Substitutions in a minibinder against a bacterial helix-hairpin-helix protein

The target was a bacterial helix-hairpin-helix DNA-binding motif class 1 domain-containing protein.

Target sequence: MQWIKHLFAAALLSVSLLAGAAEPTDAKINLNTATAAELTQLNGIGKAKAEAIVLFRKQQGGFKSVDELTQIKGIGAAIVDKNRARLTLE

Starting minibinder: HFIIRRIRRIMPILIRRIEELYRIVDIYQQRINALSRRIKRARRGEGGVSPAELRRMERRLDELYEIDGRYFDEAFGLQKILVILDALANQ

Here is the predicted structure of the unmutated complex.
């Protein structure tokens, strides 16, 4: 099973990690440009959920609303509502 | 190919485990949603919830997020492996 480990490490990040906005002063996180690392700063969002957000964004051509996050398994209304003030789409 | 046939045999087992993990994630999401609603009511002053009790509820919500996150991490990790195995099996 060693080759599965190498495929996992070498092949899997076709996920585009776009650099987020460099404006740290208002603490807003842009859902359409944030990196997975930046998304982990959201409450209830760990590494895997952040990666799932980036993948969903890539598959859907971006987010049209913050509420589309609820289409991602493991991200429900409570998580979205808790983070809404920190999110932007611009 | 011997390897491809082995992959096809293990894929249903992996799919069932992924589905089981996501069912657990759904259970914890339901608990998170319910507790979140109780906290919102308590913050509006409903139910006579003391500040200490509210803090305990908030700590419990954080614990639920942690547990949910661990199950999601496993499910999502296995799902990534499944995508790779499926791609290999179609070669």

Nothing here was measured at the bench; the structures and binding outcomes are all computational predictions.

1. With the starting design as the reference, this trial combined D26→K and N33→D in binder helix 1. D26 had formed a salt bridge with target K73, while N33 only grazed target A77 and A78. Here's my read on the pair: probably no real difference in predicted affinity, so the reference stayed. K26 found no lasting partner, but D33 hydrogen-bonded to the backbone of target A78. A loss and a gain may have cancelled, or neither may have mattered much.

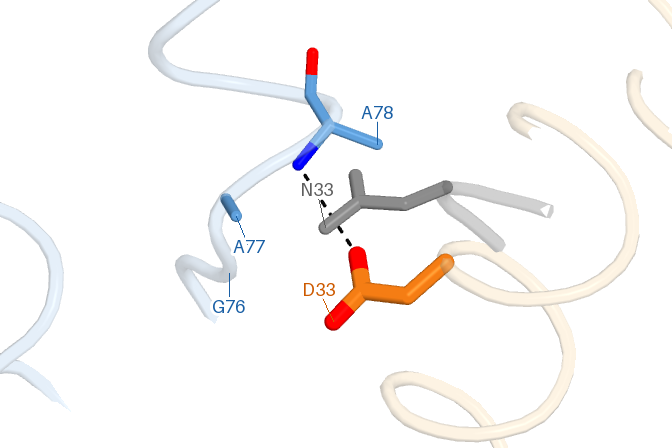
Binder N33→D, with the old side chain in gray, the new one in orange, and target G76, A77 and A78 in blue. These views use one predicted model apiece and draw its polar contacts as dashes; some don't hold up in repeat predictions, and the text doesn't count them.

2. Y22→F removed the hydroxyl from a helix 1 tyrosine that lay against target K73. If tested, this variant should come out behind the reference, going by the prediction. The binder could no longer be placed on the target with confidence, leaving no new contacts to inspect. Since the ring was retained, the hydroxyl plausibly mattered, perhaps because a polar tip suited the neighborhood of a charged lysine.

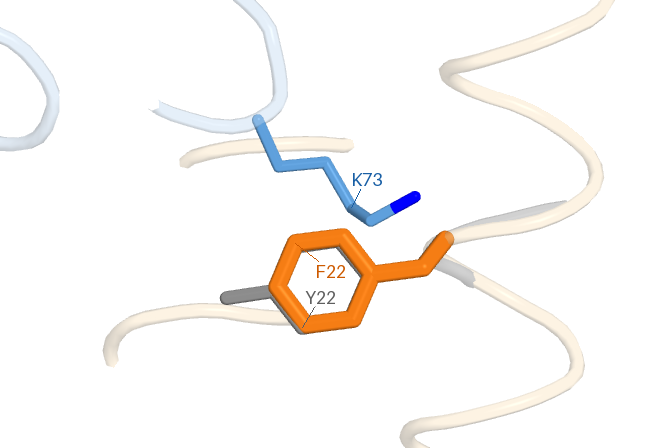
Binder Y22→F beside target K73, with the variant overlaid on the earlier design's pose.

3. Y65→R put a positive charge in binder helix 2, where the tyrosine had rested on target I79. As far as binding the target goes, the substitution was predicted to be highly detrimental. No reliable bound arrangement emerged. Arginine was probably a poor partner for a hydrophobic isoleucine, and nearby target K82 may have repelled it.

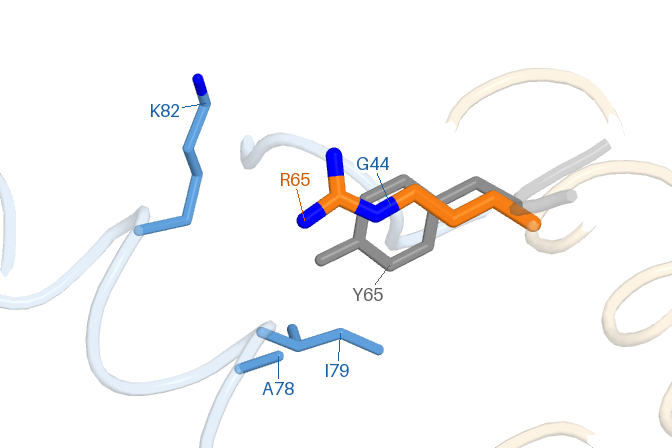
Binder Y65→R with target G44, A78, I79 and K82.

4. I84→L exchanged one aliphatic side chain for its isomer at a helix 2 position with no consistent target contact. The thing to know about this substitution is that it left the modelled interaction essentially alone, and it was not kept. L84 made no lasting contact either, so moving the branch point probably changed little that the target could sense.

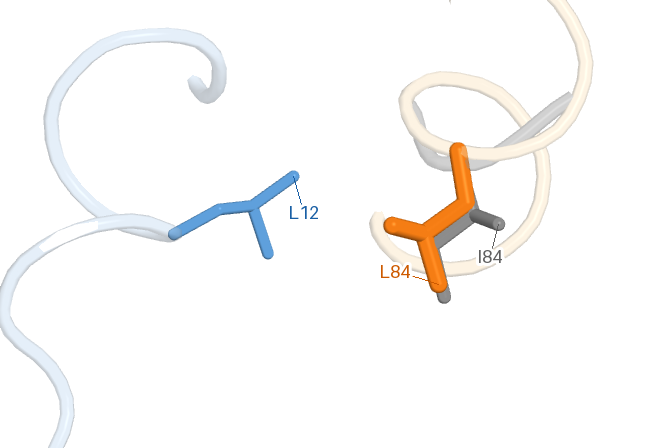
Binder I84→L and target L12, with the old binder overlaid on the new pose.

5. Consider Y22→D together with D68→Q, which replaced the helix 1 ring lying on target K73 and the helix 2 carboxylate paired with target K49. Relative to the reference, predicted affinity was sharply lowered. The complex was too uncertain for its contacts to be read. Aspartate lacks tyrosine's broad surface and glutamine cannot form a salt bridge, so the hold on both lysines may have suffered, but the trial could not divide the blame.

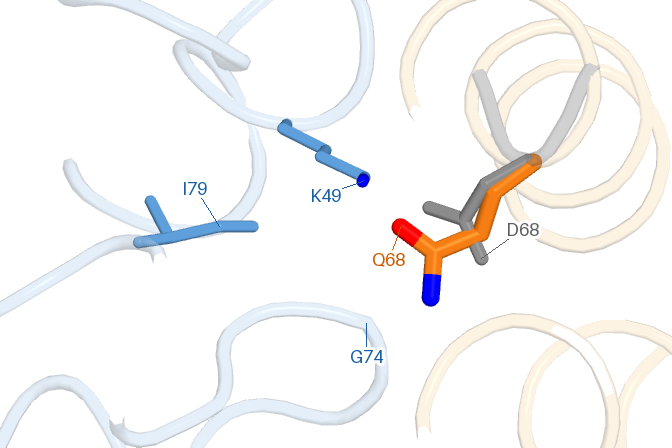
Binder D68→Q with target K49, G74 and I79, the variant overlaid on the earlier design's pose.

6. Y65→M replaced the helix 2 tyrosine that rested on target I79 with a flexible, nonpolar side chain. My read on this one is a probable gain in computed affinity, and the variant became the reference. M65 kept the contact with target I79 and also reached target A78 and K82. Methionine may have followed this surface more easily than a rigid ring, without bringing the charge that arginine had.

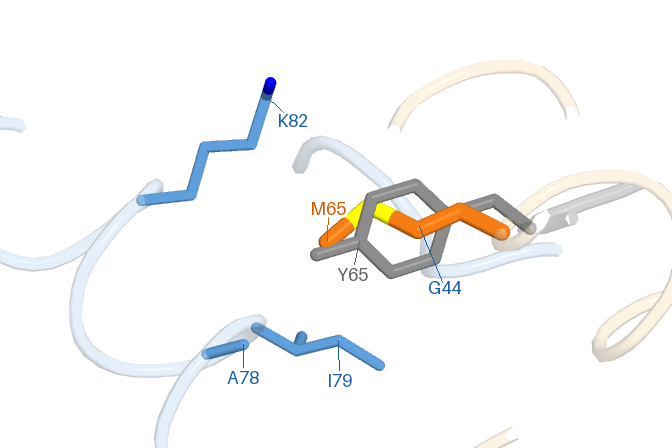
Binder Y65→M with target G44, A78, I79 and K82.

7. N33→V changed a helix 1 asparagine that, in the new reference, hydrogen-bonded to the backbone of target A78. In a test, the variant would be expected to trail the reference. V33 merely brushed target A77, and binder S36 and M65 both lost their packing against target A78. Binder Q79 gained a hydrogen bond to the backbone of target I4, apparently too little to compensate. Valine's side chain cannot hydrogen-bond, whereas the aspartate in trial 1 could, which suggested that this position preferred a polar group.

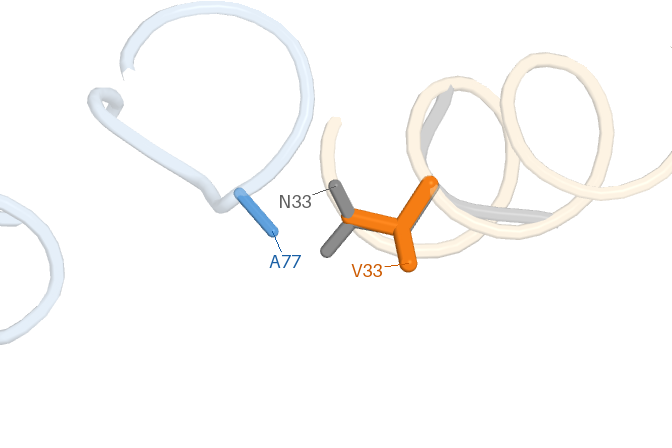
Binder N33→V near target A77, with the old binder overlaid on the new pose.

8. F72→V shrank a helix 2 residue whose ring had nestled among target A48, K49, A52, K73 and G74. For target binding, the computed effect was severely detrimental. No trustworthy model of the complex resulted. Valine was probably too short to span the gap from the target helix carrying A48 to the loop carrying K73, and its β-branching is also less favorable in a helix.

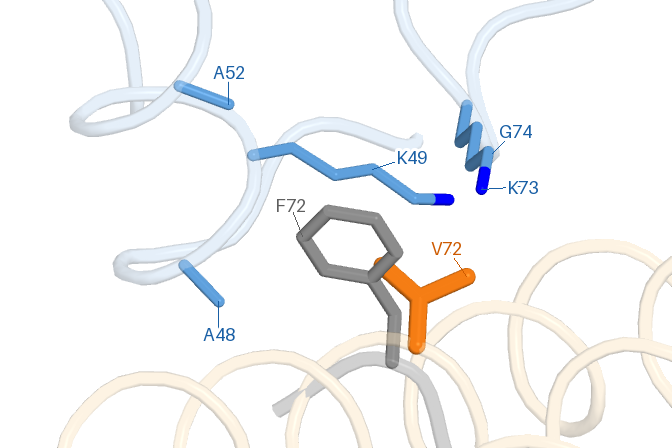
Binder F72→V with target A48, K49, A52, K73 and G74.

9. L61→F and D62→G altered adjacent residues in helix 2. L61 had made only glancing contact with target K82, while D62 formed a salt bridge with it. What to know about this pair is that it strengthened the predicted interaction, and both substitutions joined M65 in the reference. F61 packed against target A78 and K82, which binder M65 no longer did. G62 had no stable contact, and binder R43 ended up near the like charge of target K82. The larger ring may have outweighed those costs, though neither substitution was tried alone.

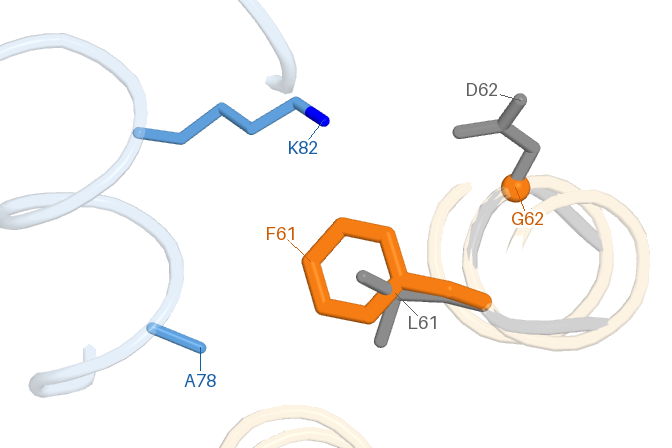
Binder L61→F and D62→G with target A78 and K82, the old binder overlaid on the new pose.

10. Take D68→H with F76→Y, both in helix 2. D68 had been salt-bridged to target K49, and F76 had lain across target F8, A48, E51, A52 and L55. Against the reference, modelled affinity fell steeply. H68 hydrogen-bonded to target K49 and touched target G74, while Y76 retained only target A48, E51 and A52. Binder Q29 lost its hydrogen bond and packing with target G74, and binder F72 lost target A52. Histidine may have both weakened the charge pairing and crowded the target loop, but this trial alone could not separate it from the tyrosine.

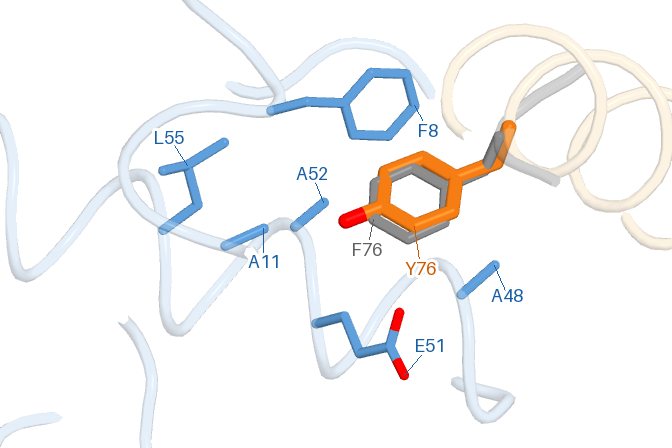
Binder F76→Y with target F8, A11, A48, E51, A52 and L55.

11. I32→N placed a small amide in helix 1, where isoleucine had just skimmed target A78. I read the prediction as a probable loss in affinity. N32 touched that alanine just as lightly. Binder Q29 traded its packing on target G74 for target G76 and added a hydrogen bond to the backbone of target I75. These contacts did not clearly explain the loss, although reduced hydrophobicity was one possibility.

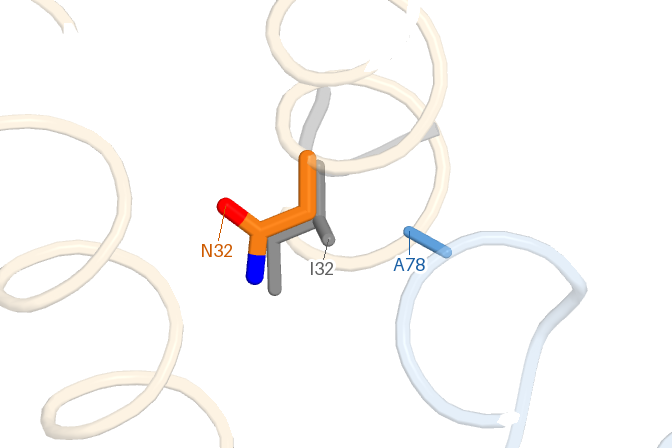
Binder I32→N beside target A78.

12. I32→M gave the same position, with its marginal contact to target A78, a longer, unbranched side chain. If tested, this variant should finish ahead of the reference, according to the computation, and it became the new reference. M32 packed against target I79, and binder R43 no longer sat close to target K82. The likely reason was reach: methionine could bring nonpolar surface to a hydrophobic residue that neither isoleucine nor asparagine had engaged.

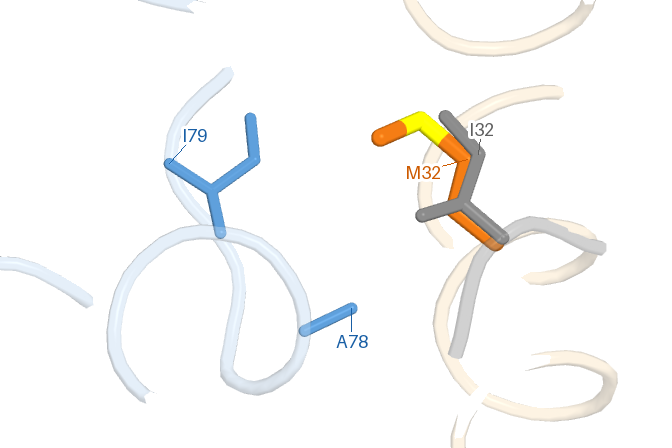
Binder I32→M with target A78 and I79.

13. F72→Q put a polar amide in place of the ring that contacted target A48, K49, A52, K73 and G74. Where binding was concerned, it was predicted to be very damaging. As with valine, the binder had no dependable placement on the target. Glutamine is longer than valine and comfortable in a helix, so the common problem was probably the loss of a flat hydrophobic face against the alanines and the lysines' carbon chains.

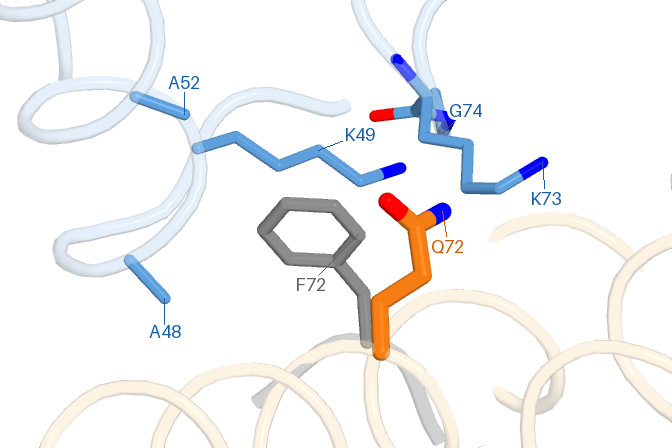
Binder F72→Q with target A48, K49, A52, K73 and G74, the variant overlaid on the earlier design's pose.

14. F76→Y, this time alone, added a hydroxyl to the ring lying on target F8, A48, E51 and A52. The main point is that it left the predicted strength of the interaction about where it was, so the reference kept F76. Y76 held the same partners except target F8. Binder Q79 also lost target I4 and F8, and binder V83 lost target L12, at little apparent cost. That tolerance pointed to D68→H, or the combination, as the trouble in trial 10, although the reference had since changed.

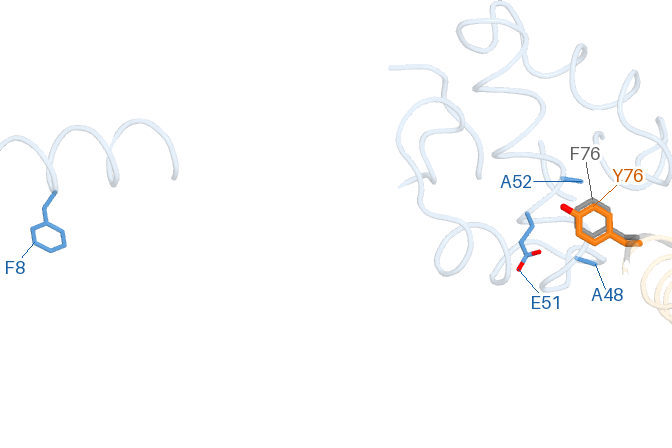
Binder F76→Y with target F8, A48, E51 and A52.

15. Consider K40→Y plus F72→W. In helix 1, K40 had packed against target D81 and formed a salt bridge with it, while F72 occupied its site among target A48, K49, A52, K73 and G74. Relative to the reference, computed affinity was greatly lowered. No convincing binding mode was found. Tryptophan may have been too bulky for a site that suited phenylalanine, but the simultaneous change at position 40 left that unproven.

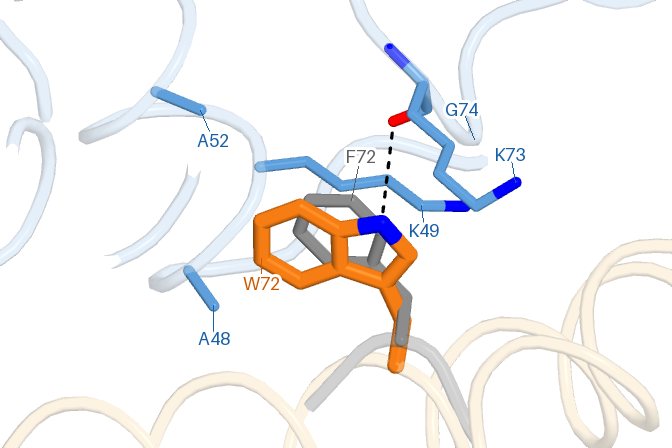
Binder F72→W with target A48, K49, A52, K73 and G74.

16. F76→H brought a smaller, more polar ring to the position covering target F8, A48, E51 and A52. Here's how I read it: probably a loss in predicted affinity. H76 packed only on target A48 and hydrogen-bonded to target E51, and binder D86 lost its packing against target K5. The hydrogen bond apparently did not repay the lost packing on target E51 and A52, which both phenylalanine and tyrosine had supplied.

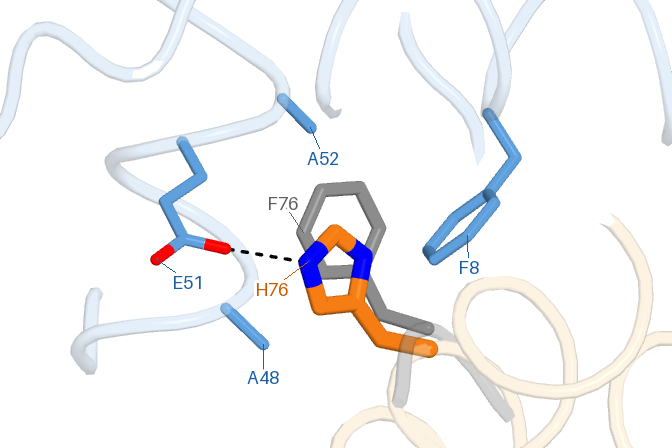
Binder F76→H with target F8, A48, E51 and A52.

17. K40→N shortened and neutralized the helix 1 residue that had leaned on target D81 and paired with its charge. Put to a test, the variant would be expected to come out level with the reference, and it was not carried forward. N40 had no persistent target contact, so the salt bridge seemed to be worth little, as is common for ion pairs exposed to water. This made F72→W the stronger suspect in trial 15, though tyrosine at position 40 need not behave like asparagine.

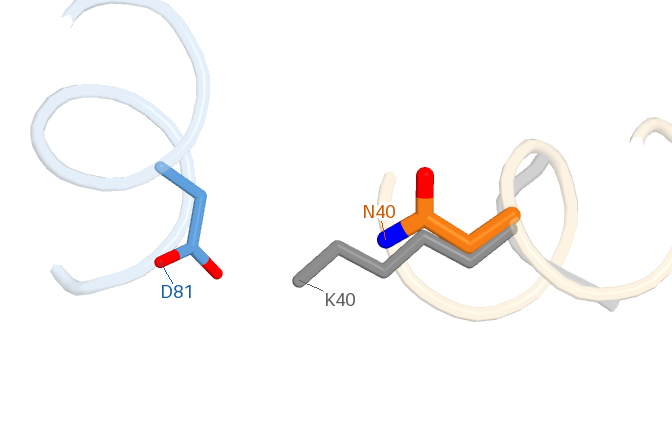
Binder K40→N beside target D81.

18. M65→E and K80→D introduced two acids into helix 2. In the current reference, M65 lay against target G44, while K80 touched target L12 and formed a salt bridge with target E51. As far as binding goes, the pair was modelled as strongly detrimental. E65 gained a salt bridge to target K82, but D80 had no steady partner. Binder I15, F76 and Q79 also lost contact with target M1, F8 and I4, respectively. Repulsion between D80 and target E51, the loss of methionine's nonpolar packing, or both could have been responsible.

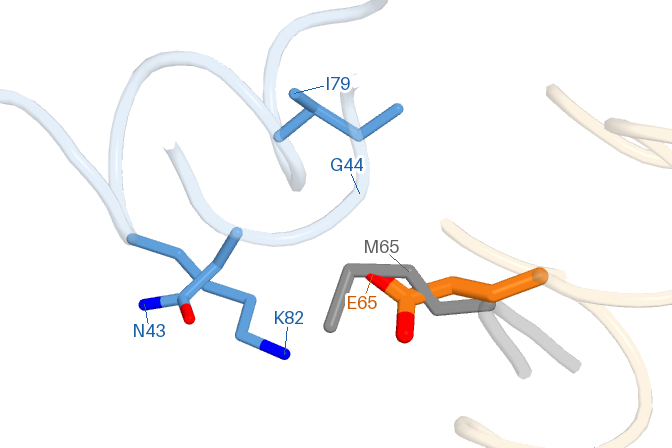
Binder M65→E with target N43, G44, I79 and K82.

The best design overall was the reference established in trial 12, which carried I32→M, L61→F, D62→G and Y65→M. It was predicted to bind far better than the starting design, and its interface was modelled with confidence.

Final minibinder: HFIIRRIRRIMPILIRRIEELYRIVDIYQQRMNALSRRIKRARRGEGGVSPAELRRMERRFGELMEIDGRYFDEAFGLQKILVILDALANQ

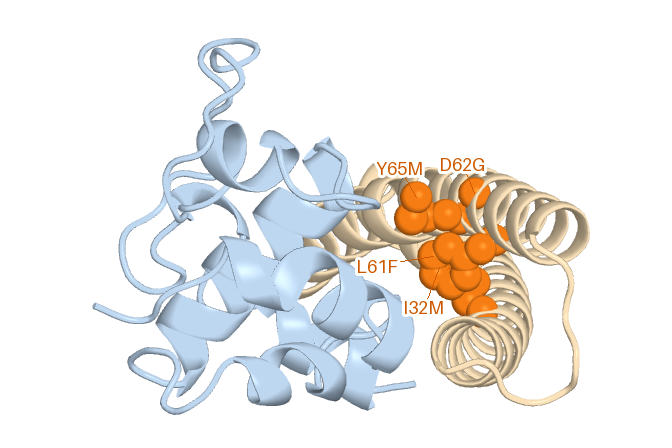
The whole final complex, with the target in pale blue, the binder in pale orange, and side chains that differ from the start as orange spheres.

For a binder to this target, the predictions favored an aromatic anchor on the target helix bearing A48 and A52. Binder position 72 did best with phenylalanine, and every variant that replaced it fared much worse. Position 76 accepted phenylalanine or tyrosine but did less well with histidine. Around target G44, A78, I79 and K82, the preference was for nonpolar side chains with reach: methionine at binder positions 32 and 65, and phenylalanine at 61, which was only tried alongside glycine at 62.

The favored designs also kept a set of polar contacts. Binder Y22, with its hydroxyl, lay against target K73, and binder D68 paired with target K49, although the evidence for D68 came from double substitutions. The amides of binder Q29 and N33 hydrogen-bonded to the target backbone at G74, G76 and A78. There was more freedom at binder positions 40 and 84, and the salt bridges from binder D26 and D62 could be given up when accompanied by a second substitution.

The predictions argued against shrinking binder F72 or making it polar, and probably against enlarging it. They also disfavored valine at 33, asparagine at 32 and arginine at 65, as well as acids at 65 and 80 together. On the whole, they favored extending nonpolar packing while preserving the hydrogen bonds to the target backbone, and they did not reward trading that packing for a new polar contact.